# Designing a minibinder against a bacterial methylated-DNA--protein-cysteine methyltransferase

Target sequence: MNTENKKDRRRQQTMIYINIYKSPIGDIELFSDGKALIRLQFTGQKYAANTCNTDISHPHLPVFLQTKAWLDAYFSGTNPNNPPPLSPQGTAFRLEVWRILQTIPYGTTVTYGHIARHMANLRGIESLSAQAVGGAVGHNPISIIIPCHRVVGADGSLTGYAGGTERKAWLLALEKKNPLRISRTLLF

Starting binder: MKMTKEELIKEMEKTIKEMEKSAKEIIELLAKEDPEPNAKAVVLWSLSFLKSDSRRFGRLAKRALNQ

Modelled complex:
């Protein structure tokens, strides 16, 4: 009898691989299903996933090597190409928000309200809640590569970043100072 | 949740203001003689907002006609 196997197949039970990357702003925990990066989080950040005793440390997994190479380039002050394959998990709404975040150009910022307006326009509806967008942005499972740090309040406030306002400010400062050229519009 | 014709027109006016912001940013970036490396990405991103606001404007206009 395989009733539990049918449930397990529906739930997509997978092995989770883990690794640590040491960054200038704290240790980063990497999670993968073996093929794609599913989570990138600062140790102790808000909404961090807990590690499980069945998680497998695998520092040489190809997706982790690719992720660490991307992070090395990013923290050196470049806008890296070729991110690892990503497979963030979330509701359809959250996935849509995270997809839009990935289009925000390096060294720029956008407001929560601007994202909400853009989504409403694409869906053909009158409005979407900036608060709902803020919730999705704050629950981003793949920090930095999905650039939620580039989303700010209408007044320029840095609240809402799961890694904390100090890390958000640091990432934004890195992006403004270290492209080969910074847009003069972004320097106000 | 039905908007009145006046409310639809008010939303159209707001949409034009947002389109103007996007268009001015695009023009400003394209007019620079020594473009930043990121300028192409920023122009394309701003253009996507301009396009989506144009579609919103059209939808609001059609709804106002059907009032």
């Amino acid at each position: 009898m395989n009733t539990e196997n049918k449930k397990d197949r529906r739930r997509q039970q997978t092995m989770i691989y883990i690794n640590i990357y040491k960054s200038p702003i704290g240790d980063i925990e990497l999670f993968s299903d073996g093929k794609a990066l599913i989570r990138l989080q600062f140790t102790g950040q808000k909404y961090a996933a807990n590690t499980c005793n069945t998680d497998i440390s695998h520092p040489h997994l190809p997706v982790f090597l690719q992720t660490k190479a991307w992070l090395d380039a990013y923290f050196s002050g470049t806008n890296p190409n070729n991110p690892p394959p990503l497979s963030p998990q979330g509701t359809a709404f959250r996935l849509e928000v995270w997809r839009i975040l990935q289009t925000i150009p390096y060294g720029t910022t956008v407001t929560y309200g601007h994202i909400a307006r853009h989504m409403a326009n694409l869906r053909g509806i009158e409005s979407l809640s900036a608060q709902a967008v803020g919730g999705a942005v704050g629950h981003n499972p793949i920090s930095i590569i999905i650039p939620c740090h580039r989303v700010v309040g209408a007044d320029g406030s840095l609240t809402g970043y799961a890694g904390g306002t100090e890390r958000k400010a640091w990432l934004l400062a890195l992006e403004k100072k270290n492209p080969l050229r910074i847009s003069r519009t972004l320097l106000f | 949740m039905k908007m009145t014709k006046e409310e639809l027109i008010k939303e159209m006016e707001k949409t034009i203001k947002e389109m103007e912001k996007s268009a001015k940013e695009i023009i400003e970036l394209l007019a620079k003689e020594d473009p930043e490396p990121n300028a192409k990405a920023v122009v394309l991103w701003s253009l996507s907002f301009l396009k989506s606001d144009s579609r919103r404007f059209g939808r609001l206009a059609k709804r106002a006609l059907n009032q």

All structures and binding outcomes here are computed rather than measured.

## The binder's loop and helices

Problem: The first step is Thr15→Glu/Glu36→Tyr/Arg63→Lys. Binder Thr15 has no stable contact, Glu36 rests against target Arg181, and Arg63 forms a salt bridge with target Glu126. Is predicted binding better, worse or the same?

Solution: Worse, so the starting design remains the baseline. No reliable pose emerges, leaving the cause unclear.

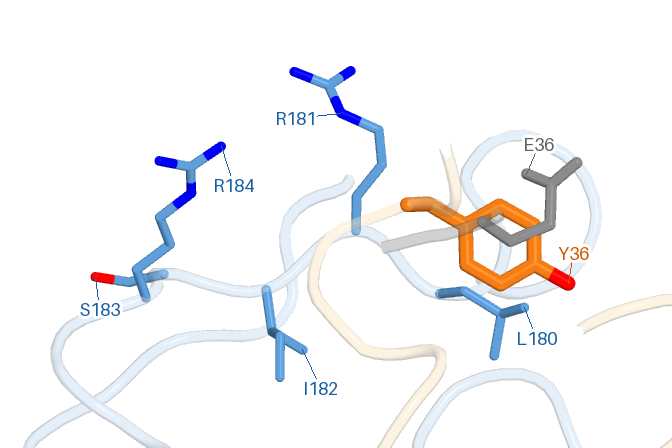
Glu36→Tyr near target Leu180 and Arg181, with old side chains gray, new ones orange and target residues blue. Throughout, dashed lines are the polar contacts of just the one model drawn; the text goes by what most predictions agree on, which may be fewer bonds.

Problem: Binder Glu18 lies against target Arg117, Phe49 against target His114 and His118, and Ser22 is free. What does Glu18→Asp/Ser22→Trp/Phe49→Tyr do to predicted affinity?

Solution: Raises it greatly, making this the baseline. In a shifted pose, Asp18 hydrogen-bonds to His114 and forms a salt bridge with Arg117. Trp22 and binder Lys21 meet His114, while Tyr49 keeps His118. Charge pairing and aromatic packing probably outweigh the contacts lost at binder Ser52 and Asp53.

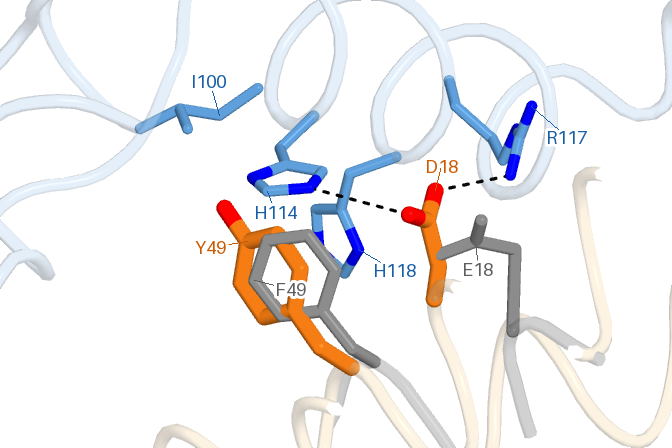
Phe49→Tyr and Glu18→Asp with target His114, Arg117 and His118.

Problem: Binder Glu36 grazes target Pro179, and Arg59 grazes target Asn121 and Ile125. Is Glu36→Lys/Arg59→Val a predicted improvement?

Solution: No, it is a setback. Neither new residue holds a contact. Binder Tyr49 gains His114, but Asp53 loses its hydrogen bond to Asn121, which may explain the decline.

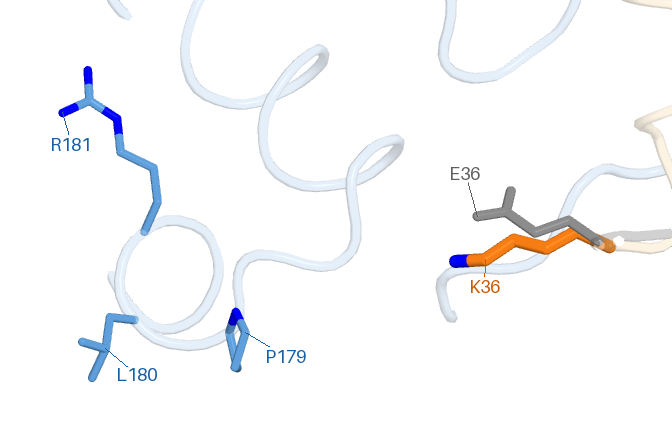
Glu36→Lys near target Pro179, Leu180 and Arg181.

Problem: Binder Glu11 has no regular partner, while Arg63 pairs with target Glu126. Is Glu11→Asp/Arg63→Glu predicted to bind better, worse or the same?

Solution: Better, and it becomes the baseline. Asp11 forms a salt bridge with target Arg117, and binder Ser52 regains its hydrogen bond to His118 and its packing against Asn121. These gains seem to outweigh placing Glu63 near the like-charged Glu126.

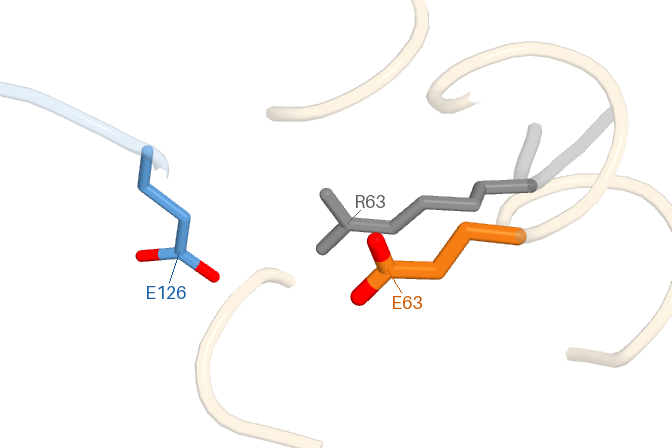
Arg63→Glu beside target Glu126.

Problem: Binder Glu36 brushes target Phe188, Tyr49 leans on target His118, and Ser52 hydrogen-bonds to His118 and Asn121. What does Glu36→Gln/Tyr49→Asn/Ser52→Thr do to predicted affinity?

Solution: Lowers it sharply, with no dependable pose. Removing the aromatic ring may cost packing, and threonine's extra methyl may crowd the hydrogen bonds.

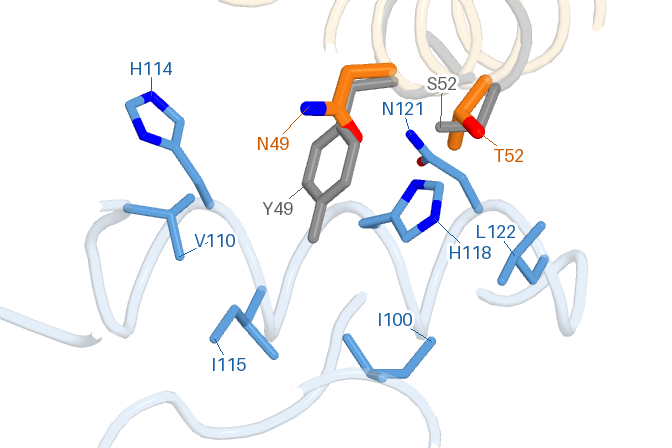
Ser52→Thr and Tyr49→Asn overlaid on the baseline pose, with target His114, His118 and Asn121.

## Around the edge of the interface

Problem: Binder Pro37 touches target Leu180, while Pro35 and Ser46 have no lasting contacts. Does Pro35→Lys/Pro37→Thr/Ser46→Asn improve predicted binding?

Solution: No, it is on par, and the baseline stays. None of the new residues engages the target, suggesting that the Leu180 contact is dispensable.

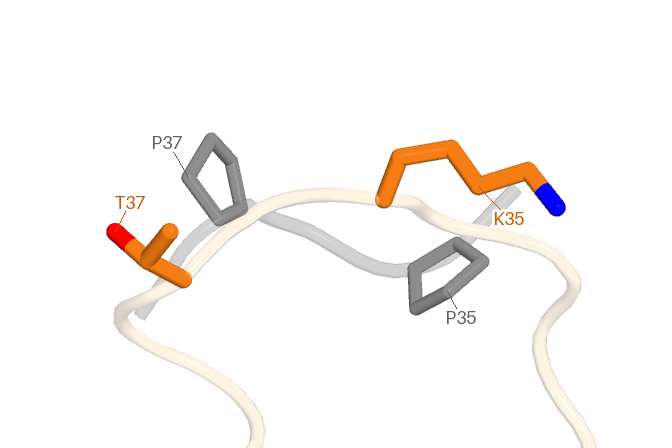
Pro37→Thr and Pro35→Lys, with the old binder overlaid on the new pose and no target residue in range.

Problem: Binder Ile27, Ser46 and Ala61 all lack steady target contacts. Is Ile27→Val/Ser46→Asn/Ala61→Val better, worse or the same in predicted binding?

Solution: Better, and all three substitutions enter the baseline. They make no contacts that explain the gain. Binder Glu63 no longer sits near target Glu126, so eased repulsion may help, as might altered packing within the binder.

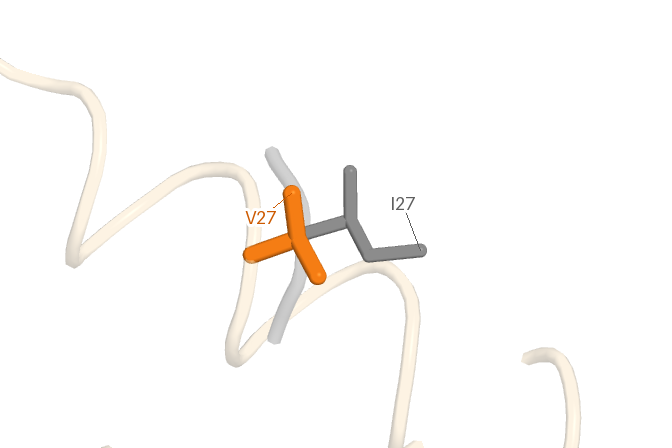
Ile27→Val, with no target residue close enough to draw.

## Facing the target helix from His114 to Asn121

Problem: Binder Lys14 lies along target Arg117, Lys21 along His114, and Ser52 bonds to His118 and Asn121. What happens to predicted affinity with Lys14→Leu/Lys21→Gln/Ser52→Gln?

Solution: It falls steeply, and no pose is trustworthy. Glutamine may be too long for serine's place, though replacing the lysines could also matter.

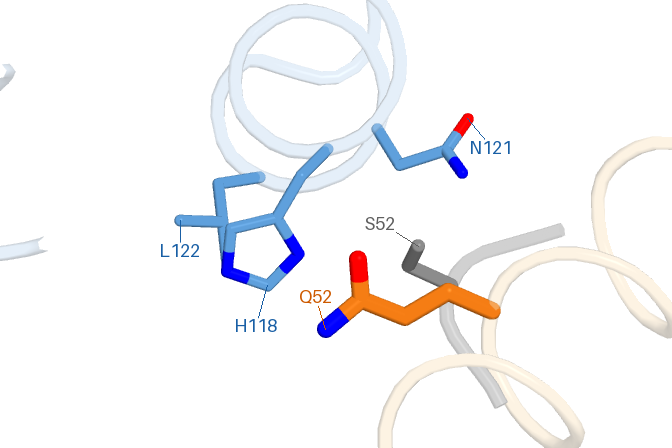
Ser52→Gln with target His118, Asn121 and Leu122.

Problem: Binder Pro35 is free, and Asn38 hydrogen-bonds to the backbone of target Tyr106. Arg56 packs against the like-charged target Arg117 and bonds to Asn121 and the Glu126 backbone. Is Pro35→Ala/Asn38→Gln/Arg56→Leu a predicted improvement?

Solution: No, it is far worse, with no clear pose. Leucine's side chain cannot replace arginine's hydrogen bonds, and the longer glutamine may miss Tyr106.

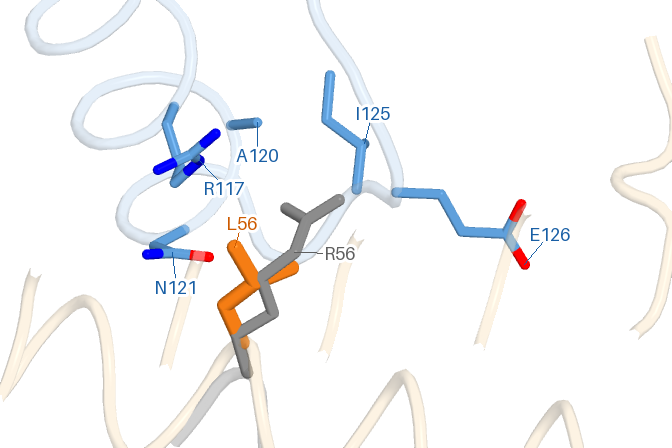
Arg56→Leu with target Arg117, Asn121 and Glu126.

Problem: Binder Asp18 engages target His114 and Arg117, while Arg56 reaches Arg117, Asn121 and Glu126. Does Asp18→Asn/Arg56→Lys leave predicted binding better, worse or the same?

Solution: Much worse. The binder sits differently, with Asn18 just brushing Asn121 and Lys56 disengaged. These mild-looking substitutions remove a negative charge and arginine's branched set of hydrogen-bond donors, and either loss could be responsible.

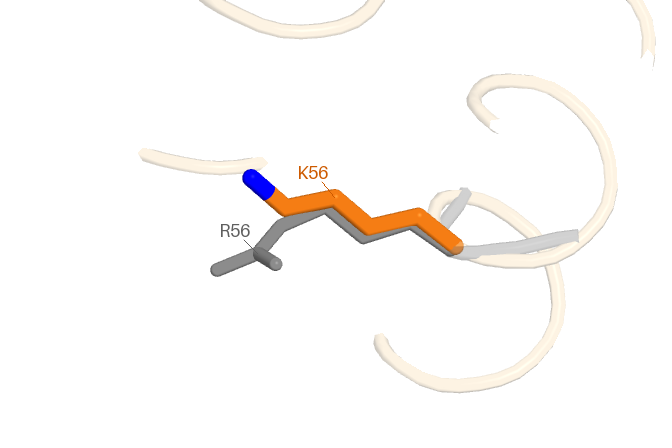
Arg56→Lys, with the old binder overlaid on the new pose and no target residue in range.

Problem: Binder Lys21 rests on target His114, and Ser52 bonds to His118 and Asn121. What does Lys21→Arg/Ser52→Gln do to predicted affinity?

Solution: Lowers it greatly. In a different pose, Arg21 packs against Asn121 and bonds to its backbone, while Gln52 has no stable partner. That new bond apparently cannot make up for the old network.

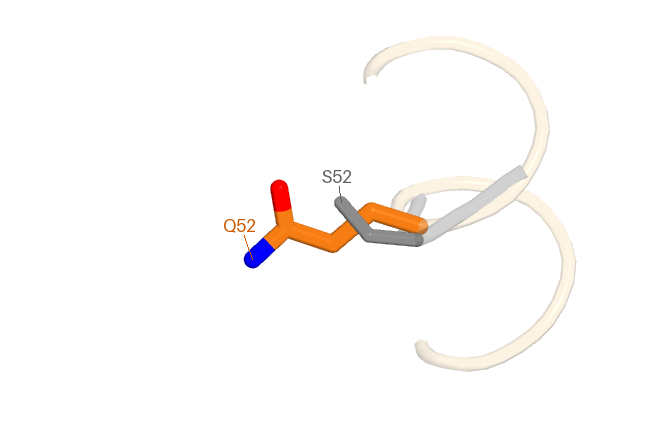
Ser52→Gln, with the old binder overlaid on the new pose and no target residue nearby.

Problem: Binder Leu30 and Ala39 have no regular target contacts, whereas Ser52 holds target His118 and Asn121. Does Leu30→Ile/Ala39→Asn/Ser52→Tyr improve predicted binding?

Solution: No, it is a large setback, without a credible pose. Tyrosine keeps a hydroxyl but carries it on a bulky ring that probably does not fit.

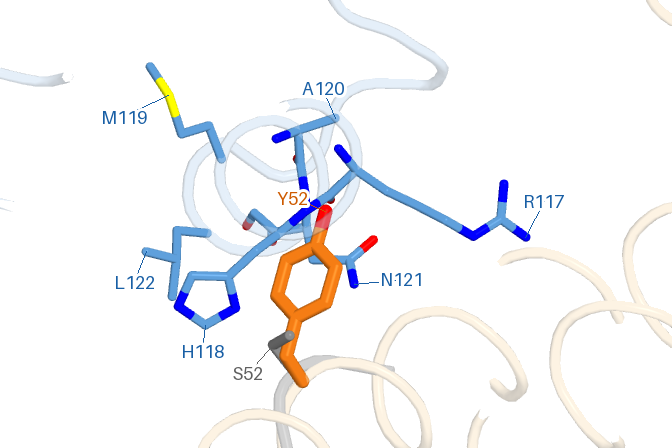
Ser52→Tyr overlaid on the baseline pose, with target His118, Asn121 and Leu122.

Problem: Binder Ser48 skims target His118, and Asp53 hydrogen-bonds to target Asn121. Is Ser48→Ala/Asp53→Gly predicted to be better, worse or the same?

Solution: Far worse, and the pose is uncertain. Glycine has no side chain to offer Asn121 and may also loosen the binder's second helix.

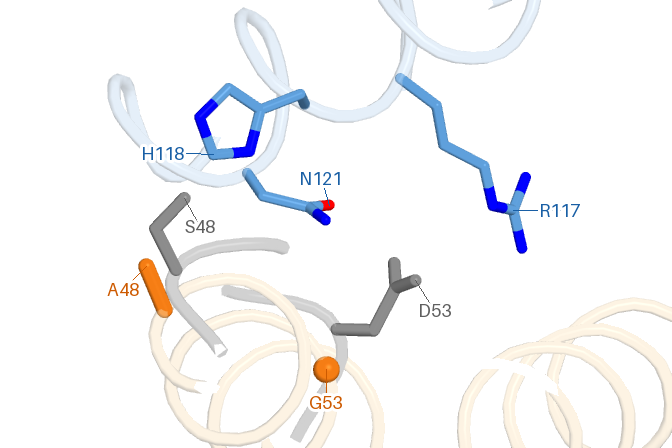
Asp53→Gly and Ser48→Ala overlaid on the baseline pose, with target Arg117, His118 and Asn121.

Problem: Binder Met3 touches target Glu126, Asp18 engages His114 and Arg117, and Asp53 bonds to Asn121. How does Met3→Arg/Asp18→Asn/Asp53→Lys affect predicted affinity?

Solution: It drops heavily, with no reliable pose. Removing two acids and adding two bases plausibly suits the positive target Arg117 poorly.

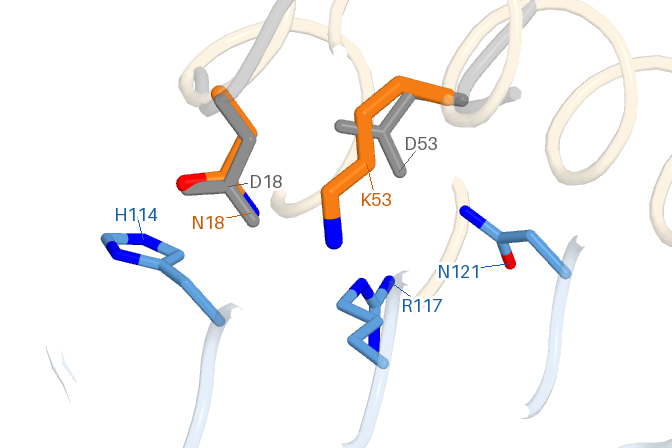
Asp18→Asn and Asp53→Lys overlaid on the baseline pose, with target His114, Arg117 and Asn121.

Problem: Binder Pro37 now lacks a steady contact, Ser48 skims target His118, and Ser52 bonds to His118 and Asn121. Is Pro37→Glu/Ser48→Asn/Ser52→Leu a predicted improvement?

Solution: No, it is much worse, and no pose is convincing. Leucine adds bulk and removes the hydroxyl. Every replacement for Ser52 is larger, so crowding is a consistent explanation, though none is tested alone.

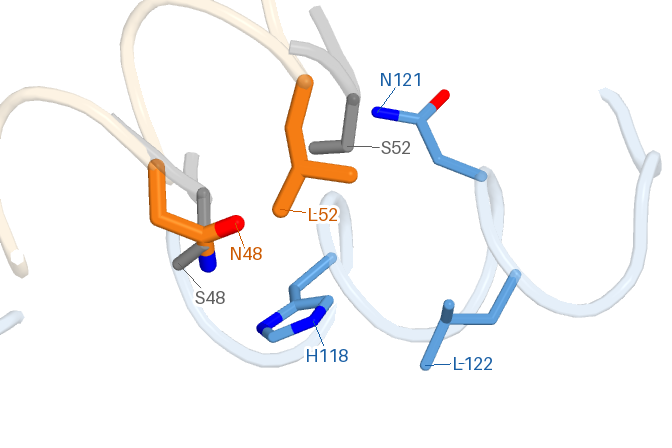
Ser52→Leu and Ser48→Asn with target His118, Asn121 and Leu122.

## The Arg117 site and the binder's loop

Problem: Binder Asp11 holds target Arg117 through a salt bridge and a backbone hydrogen bond, while Ala39 is free. Is predicted binding with Asp11→Phe/Ala39→Leu better, worse or the same?

Solution: Far worse, with no dependable pose. Phenylalanine cannot form the salt bridge, a likely cost, though added bulk at position 39 may contribute.

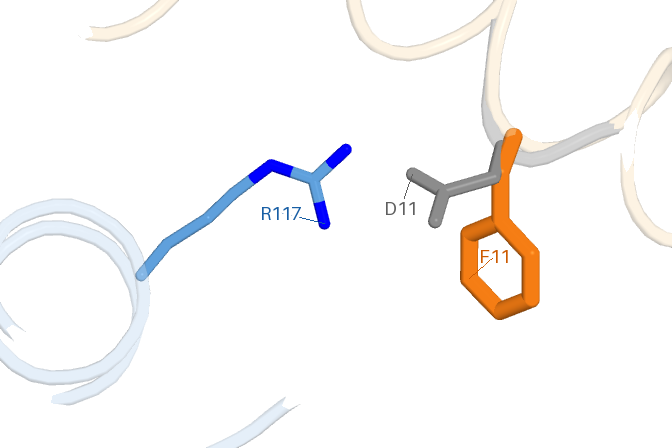
Asp11→Phe overlaid on the baseline pose, beside target Arg117.

Problem: Binder Glu36 and Lys40 have no lasting contacts, and Arg59 grazes target Asn121, Gly124 and Ile125. What does Glu36→Lys/Lys40→Arg/Arg59→Gly do to predicted affinity?

Solution: Lowers it sharply, leaving the pose unresolved. Such light contacts hardly explain this, but glycine may weaken the helix. The earlier step that introduces Lys36 and removes Arg59 also fares worse, so either change could matter.

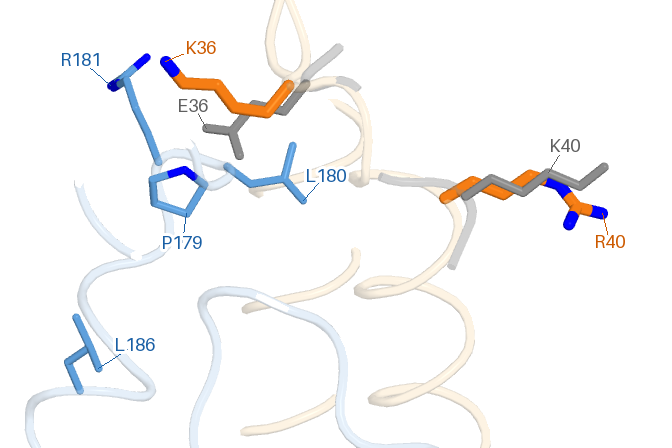
Glu36→Lys and Lys40→Arg near target Pro179, Leu180 and Arg181.

Problem: Binder Asp18 engages target His114 and Arg117, Trp22 covers His114, and Tyr49 leans on His118. Does Asp18→Asn/Trp22→Ser/Tyr49→Val improve predicted binding?

Solution: No, it is a major setback, with no trustworthy pose. Losing a charge and two aromatic rings probably strips away much of the grip on this target helix.

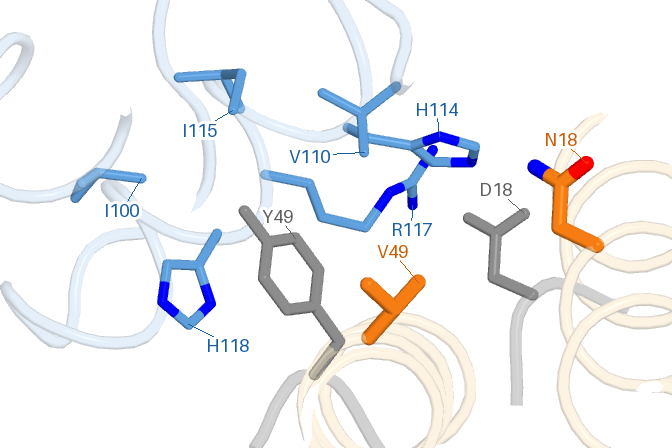
Tyr49→Val and Asp18→Asn with target His114, Arg117 and His118.

## The whole interface

The best design comes from step seven and is predicted to bind far better than the start, with a confidently modelled interface. It carries Glu11→Asp/Glu18→Asp/Ser22→Trp/Ile27→Val/Ser46→Asn/Phe49→Tyr/Ala61→Val/Arg63→Glu.

Final binder: MKMTKEELIKDMEKTIKDMEKWAKEIVELLAKEDPEPNAKAVVLWNLSYLKSDSRRFGRLVKEALNQ

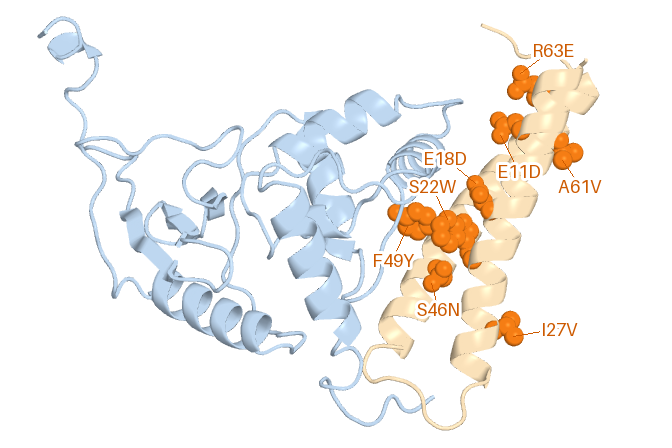
The final complex, with the target pale blue, the binder pale orange and substituted side chains as orange spheres.

Substitutions always come in groups, so each position's role is an inference. The predictions favor acids at binder positions 11 and 18, both pairing with target Arg117, and aromatic rings at 22 and 49 against target His114 and His118. Around target Asn121, they favor a small hydroxyl at binder position 52, aspartate at 53 and arginine at 56, all making hydrogen bonds.

A second patch puts binder Trp45 against target Thr103, Ile104, Pro105, Thr108 and Val110, with binder Val42 on Pro105 and Asn38 bonded to the Tyr106 backbone. Trp45 and Val42 are never varied, so only the modelled structure argues for nonpolar side chains there.

The predictions weigh against enlarging binder Ser52, neutralizing the acids facing target Arg117, replacing binder Arg56, shrinking the aromatic side chains, or putting glycine into the binder's second helix.